The starting design is a nanobody directed at a PAS domain S-box protein from Pseudomonas viridiflava.

Target sequence: LQLSEEKFAKAFHASPDGLTISRVRDGVILEVNEGFSRITGYTEKQCLERSTLDLGIWADLSERQAVIEHIKRHGSVHEFRTRIRGSEGNIRLCELSAHPVLIDGEGCLLTISRDVT

Starting nanobody: EVQLVESGGGLVQAGGSLRLSCAASGFTVSDYTMTWYRQAPGKEREWVAAILLLDLIVYADSVKGRFTISRDNSKNTVYLQMNSLKPEDTAVYYCNVLLYRNYKDKESYWGQGTQVTVSS

Structure prediction before any mutation:
């Protein structure tokens, strides 16, 4: 089932949760919504074409690895508690859900972050 | 030269199984997204399963639980195990790779396809 491009864009940008789409091969961020910017303090310009590793968003890289392993085992991850470092160094506790997706034949992760601090 | 050769298609009764193979040359299968697509007569080509870098896997809803994608790096080959086949799975199945020439430039390469026909 495929949603129209307009419906997807509206839902993505209207969501109160932080959403990103990133490439699996290098982690580069292709899309962010306003919710992600509110949680992290990073603007869309600061995120696009940068990886989550470059931005230092993962407070603990072992948690990033655990998320990847969980997706490999189960196909996705739901409500994984992790610490996210914002643009001013502030740490936020988030519930992270992530789903691998294909976008124009490219392997991507759709990631949903809910601030639970 | 990039080349993808699909095999393993055939005629099978509903409920049966087939295993498709995609033998690749000119690139290493573990370095790129490899995707199986299918195209039924009169329909648009649609993806059914992909294996991504880090061995992450995506299935289309219509095949989830019935199809399994895998790869064998020693043979540079990607497989699609198709179980519990239904007549609506009848299609030509294509293997695809998405290659990167640089950060932004991407190019898809396709095999010739293998026919799968599921009879009731």
């Amino acid at each position: 089932l495929q949603l129209s491009e307009e419906k997807f864009a509206k839902a993505f940008h209207a969501s109160p949760d932080g959403l990103t789409i990133s490439r699996v091969r290098d982690g580069v961020i292709l899309e962010v919504n306003e919710g992600f910017s509110r949680i992290t303090g990073y603007t869309e310009k600061q995120c696009l074409e940068r990886s989550t590793l470059d931005l230092g968003i993962w407070a603990d890289l072992s948690e990033r690895q655990a998320v990847i392993e969980h997706i490999k085992r189960h196909g996705s991850v739901h409500e994984f508690r992790t610490r996210i470092r914002g643009s001013e160094g502030n740490i936020r506790l988030c519930e992270l859900s992530a789903h691998p997706v294909l976008i124009d034949g490219e392997g991507c992760l759709l990631t949903i972050s809910r601030d639970v601090t | 030269e990039v080349q993808l050769v699909e095999s393993g298609g055939g005629l099978v009764q509903a409920g049966g199984s087939l295993r498709l193979s995609c033998a690749a040359s000119g690139f290493t299968v573990s370095d790129y997204t490899m995707t199986w697509y299918r195209q039924a007569p009169g329909k648009e080509r649609e993806w059914v399963a992909a294996i991504l870098l880090l061995d992450l896997i995506v299935y289309a809803d219509s095949v989830k639980g019935r199809f399994t994608i895998s790869r064998d790096n020693s043979k540079n080959t990607v497989y699609l195990q198709m179980n519990s086949l239904k007549p609506e799975d009848t299609a030509v199945y294509y293997c695809n790779v998405l290659l990167y020439r640089n950060y932004k430039d991407k190019e898809s390469y396709w095999g010739q396809g293998t026919q799968v026909t599921v009879s009731s």

All structures and changes in binding described here come from computation, not experiment. Residues are numbered sequentially along each chain, without an antibody scheme.

CDR2 supplies a largely hydrophobic surface. Its L54 and L56 cover target V24 and the helix residues I68, I71 and K72, while its L52 and L53 meet target G107 and R25, respectively. Binder A50, V58 and framework W47 lie along the target strand from P100 to L102. In CDR3, Y100 hydrogen-bonds to target R25 and E106, and K106 forms a salt bridge with that glutamate. Each mutant is built on and compared with the reference, the best design so far.

## Mutant 1

A50G, L52I, I57S and Y103G together are predicted to destabilize the complex greatly. No reliable pose emerges, so the cause is uncertain. The glycines remove side chains that rest on target L102 and R23, which may cost packing.

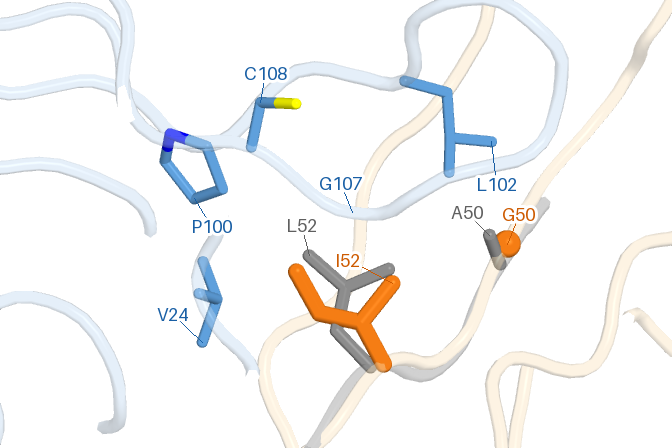
L52I and A50G near target L102 and G107, with old side chains gray, new ones orange and target residues blue. The close-ups each come from a single predicted structure, whose polar contacts are dashed; the description keeps to bonds found in a majority of the models.

## Mutant 2

With A50V and L56F, computed binding falls sharply. Both enlarge side chains already against the target, A50 at target L102 and L56 at target V24, I71 and K72. Crowding at one site is possible, but the mutant cannot be placed with confidence.

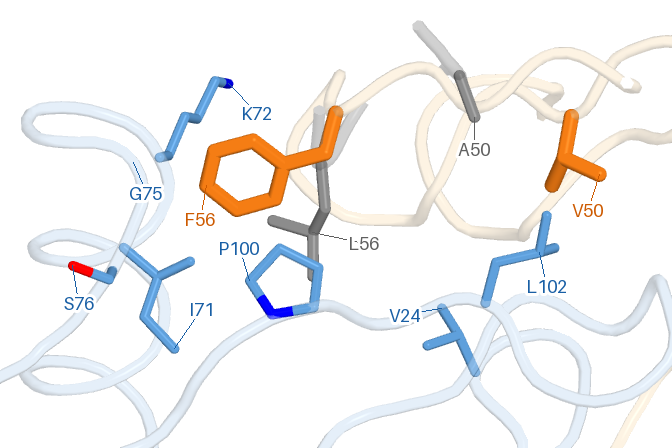
L56F and A50V beside target V24, I71, K72 and L102.

## Mutant 3

V58I with L98D ranks far worse, and its binding mode is unresolved. In the reference, V58 contacts target P100 and V101, and L98 leans on target E106. An aspartate near that glutamate could be repelled.

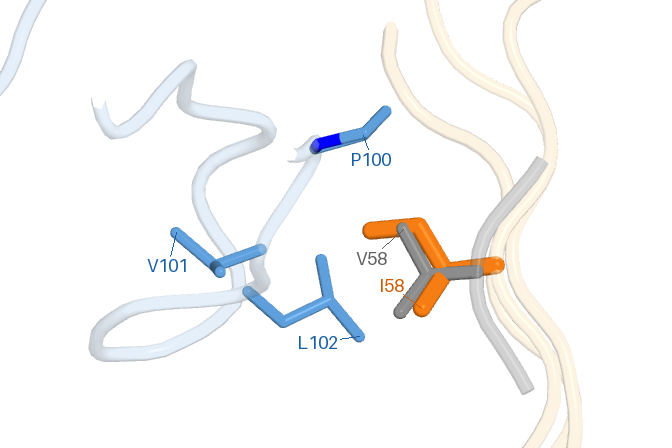
V58I with target P100, V101 and L102.

## Mutant 4

L52M and D55K are expected to hurt badly. Binder L52 sits against target G107, and binder D55 grazes target K72. Methionine may fit less well, or the new lysine may repel K72, though no dependable pose supports either idea.

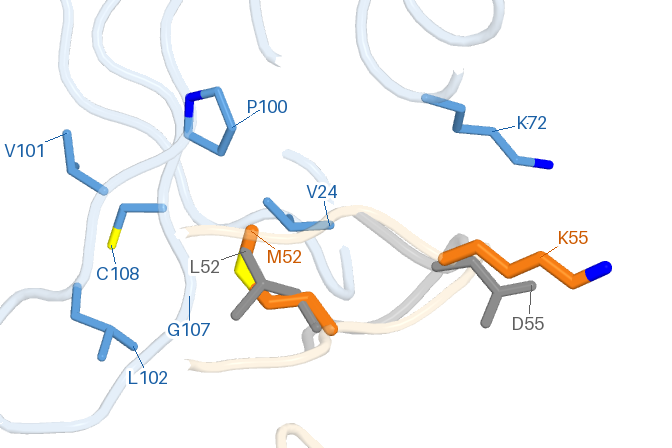
L52M and D55K, overlaid on the reference pose, near target G107 and K72.

## Mutant 5

L98S and Y100F are predicted to impair binding severely. The new geometry is uncertain, but phenylalanine lacks the hydroxyl available for hydrogen bonds to target R25 and E106, and serine offers E106 less surface than leucine.

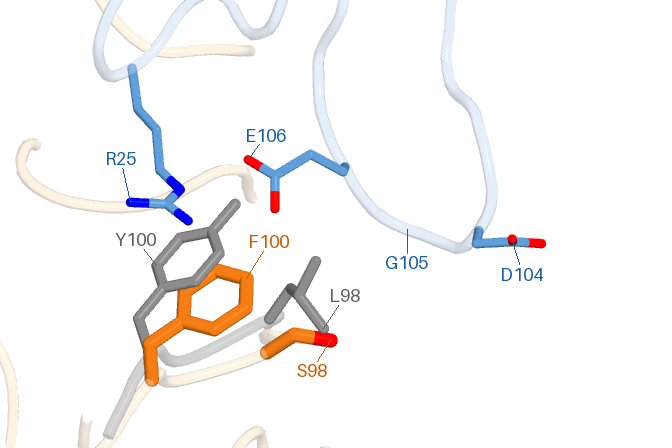
Y100F and L98S beside target R25 and E106.

## Mutant 6

Combining Y100V with Y103F sends computed binding far down, leaving no trustworthy pose. Valine probably cannot replace the tyrosine's contacts with target R25 and E106. Binder position 103, originally against target R23, keeps its ring, but the two effects cannot be separated.

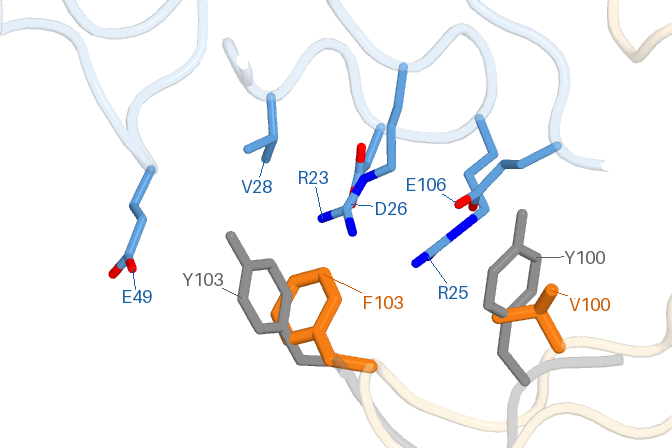
Y103F and Y100V near target R23, R25 and E106.

## Mutant 7

The V58Y and L98Q mutant ranks much worse. Tyrosine may be too bulky for valine's place on target P100 and V101, while glutamine replaces a nonpolar contact with target E106. The modelled complex is too uncertain to assign a cause.

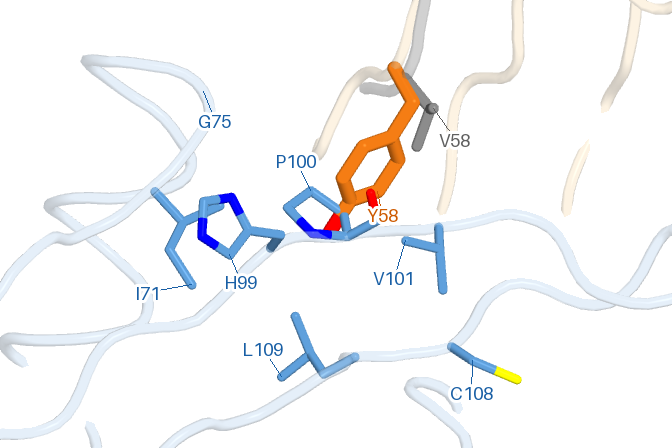
V58Y, superimposed on the reference pose, near target P100 and V101.

## Mutant 8

T35E plus Y100K is predicted to destabilize the complex strongly, and yields no convincing arrangement. Binder T35 only brushes target L102, so glutamate would bring charge near a hydrophobic side chain. Lysine would trade an aromatic ring for a positive charge beside target R25. The starting design remains the reference.

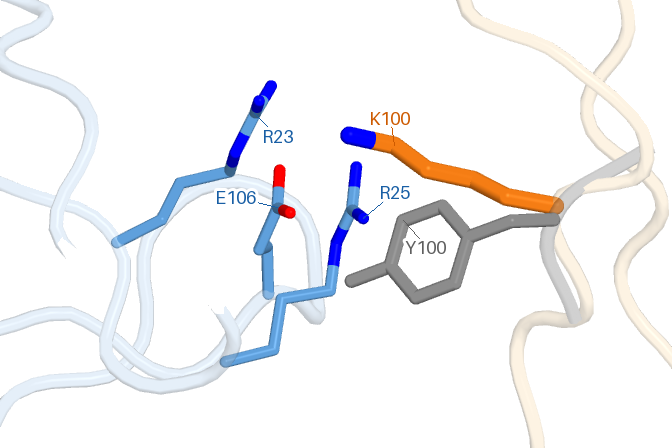
Y100K, placed on the reference pose, with target R23, R25 and E106.

## Mutant 9

L53V alone is predicted to improve binding and is carried forward. Valine rests on target R25 as leucine does. Elsewhere, binder L54 loses contact with target V24, and binder Y103 loses its backbone hydrogen bond to R25. These contacts do not explain the gain.

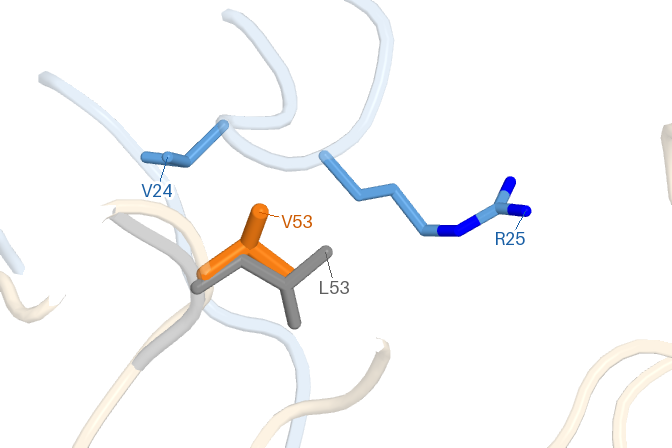
L53V beside target V24 and R25.

## Mutant 10

With V53E, L56F, V58I and K106N, computed binding goes up, making this the reference. Binder F56 keeps the leucine's contacts with target V24, I71 and K72 and also reaches I68, P100 and L109, spanning helix and strands. Binder I58 extends along target P100 and V101 to L102, and binder L54 regains target V24.

Binder E53 stays against target R25, where its charge may be favorable, although no salt bridge is seen. Target E106 loses both its salt bridge to binder position 106 and its hydrogen bond to binder Y100. Broader hydrophobic packing plausibly outweighs these losses. L56F and V58I also occur in mutants 2 and 3, casting suspicion on A50V and L98D, though the backgrounds differ.

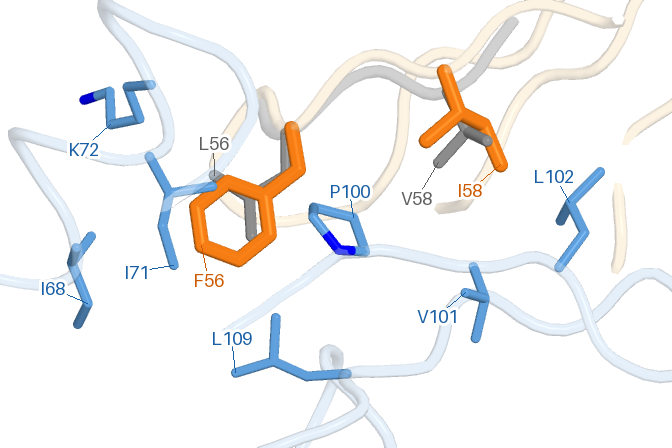
L56F and V58I among target I68, I71, K72, P100, V101, L102 and L109.

## Mutant 11

A50N, L52F, L54F and Y100W are expected to hurt greatly. In the reference, these positions touch target L102, G107, V24 with I68, and R25, respectively. Enlarging them all may overfill the interface, but no credible pose is available to check.

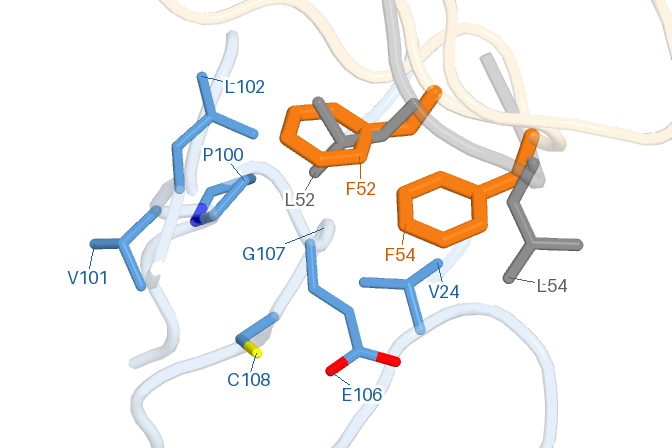
L52F and L54F, overlaid on the reference pose, near target V24 and G107.

## Mutant 12

L54M, F56Y, Y100F and N106S together rank far worse, with no well-defined placement. Tyrosine adds a hydroxyl that may be poorly tolerated among target V24, I68, I71 and L109. The packing of binder L54 on that patch and of binder Y100 on target R25 could also suffer.

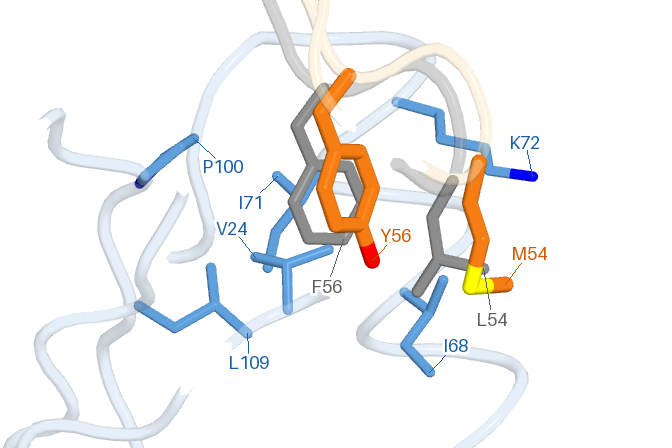
F56Y and L54M with target V24, I68, I71 and L109.

## Mutant 13

Computed binding drops steeply with L52M, I58Y, L98V and Y100F. The new contacts cannot be established, but tyrosine may again be too large for the target strand at P100 to L102. L52M and Y100F also recur from poorly ranked mutants, so no single substitution can be blamed.

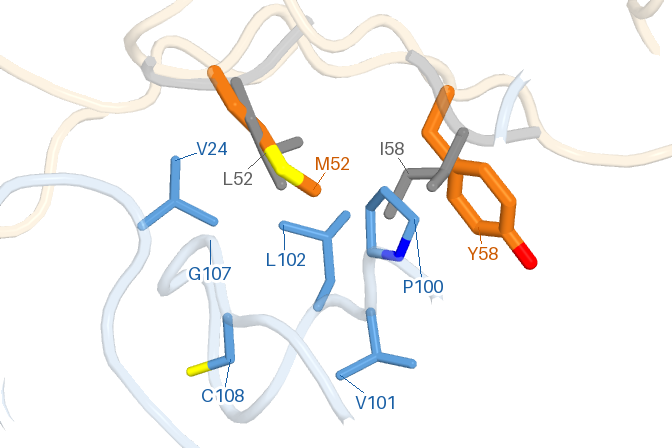
L52M and I58Y beside target P100, V101, L102 and G107.

## Mutant 14

L98N and Y103P are predicted to stabilize the complex, and both enter the reference. Binder position 98 exchanges packing against target E106 for a hydrogen bond to the backbone of target G105, a plausible match for this polar stretch. Binder Y103, by now only skimming target E49, becomes a proline without persistent contact, which might stiffen CDR3. Binder E53 also gains contact with target V24.

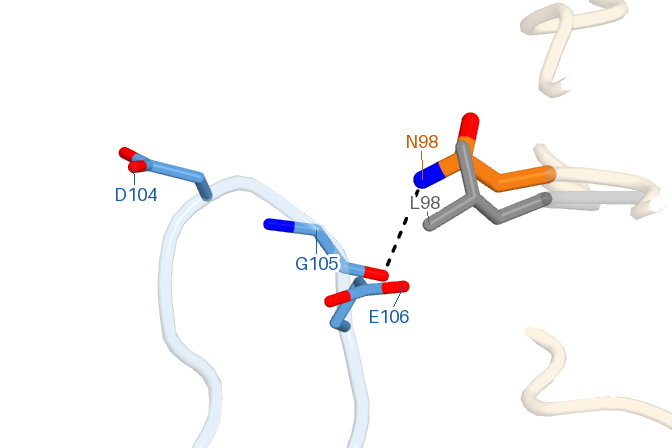
L98N with target D104, G105 and E106.

## Mutant 15

A50G with Y100G is predicted to impair binding and is not kept. Binder position 50 loses target L102, and position 100 retains only glancing contact with target R25 and E106. The hydrogen bond from binder N98 shifts to the backbone of target D104. Binder T33 now meets target G107, and binder R101 gains a backbone hydrogen bond to target R23, apparently too little to offset the lost packing.

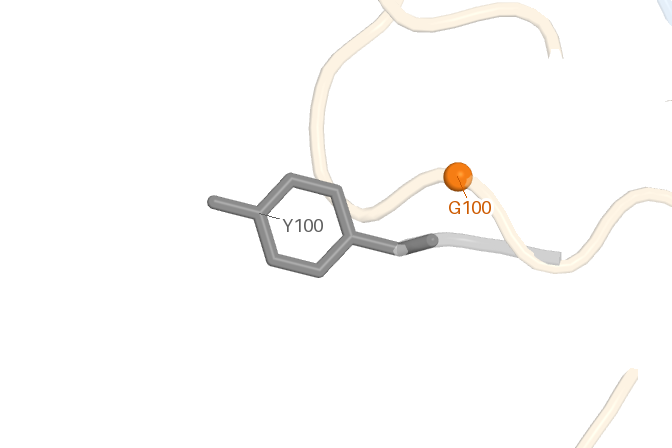
Y100G, with the reference binder laid onto the new pose and no target residue near enough to draw.

## Mutant 16

I58V and N98K leave computed binding about the same, so the reference stands. Valine keeps target P100 but gives up V101 and L102. Lysine lies against target G105 and hydrogen-bonds to the backbone of target D104 instead. The effects may cancel, or both may be small.

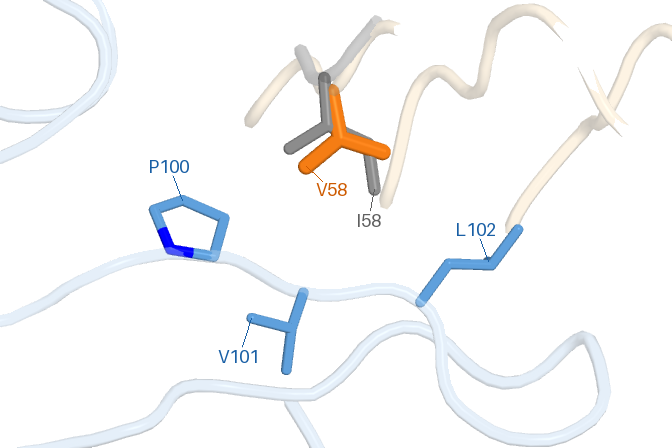
I58V beside target P100, V101 and L102.

## The final design

Mutant 14 is the best overall, ranking far better than the start, with a confidently predicted interface. It carries L53E, L56F, V58I, L98N, Y103P and K106N.

Final sequence: EVQLVESGGGLVQAGGSLRLSCAASGFTVSDYTMTWYRQAPGKEREWVAAILELDFIIYADSVKGRFTISRDNSKNTVYLQMNSLKPEDTAVYYCNVNLYRNPKDNESYWGQGTQVTVSS

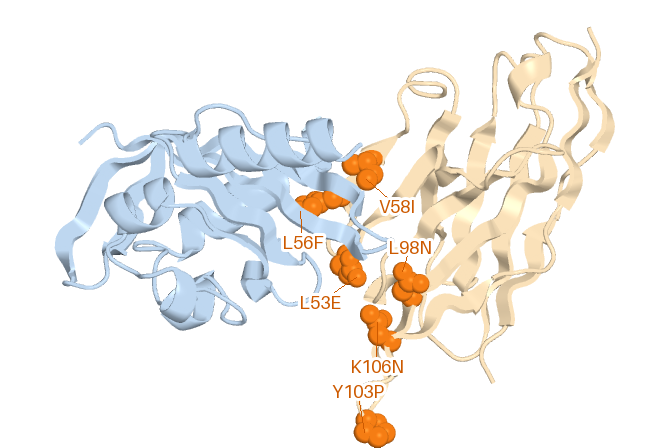
The final complex, with the target pale blue, the binder pale orange and side chains that differ from the start as orange spheres.

The predictions favor a closely fitted, mostly hydrophobic CDR2. Binder L54 and F56 cover the patch around target V24 and I68, with the phenyl ring reaching I71, P100 and L109. Binder W47, a small A50 and an aliphatic I58 gather around target L102, and binder L52 meets target G107. Binder E53 and Y100 rest on target R25, while asparagine or lysine at binder position 98 can hydrogen-bond to the target backbone at G105 or D104. The salt bridge to target E106 and the ring at binder position 103 appear dispensable.

The predictions disfavor designs that replace binder A50, L52, L54 or Y100, put tyrosine at 56 or 58, or bring like charges near target R25, K72 or E106. These cautions all come from combined substitutions, so each remains an inference.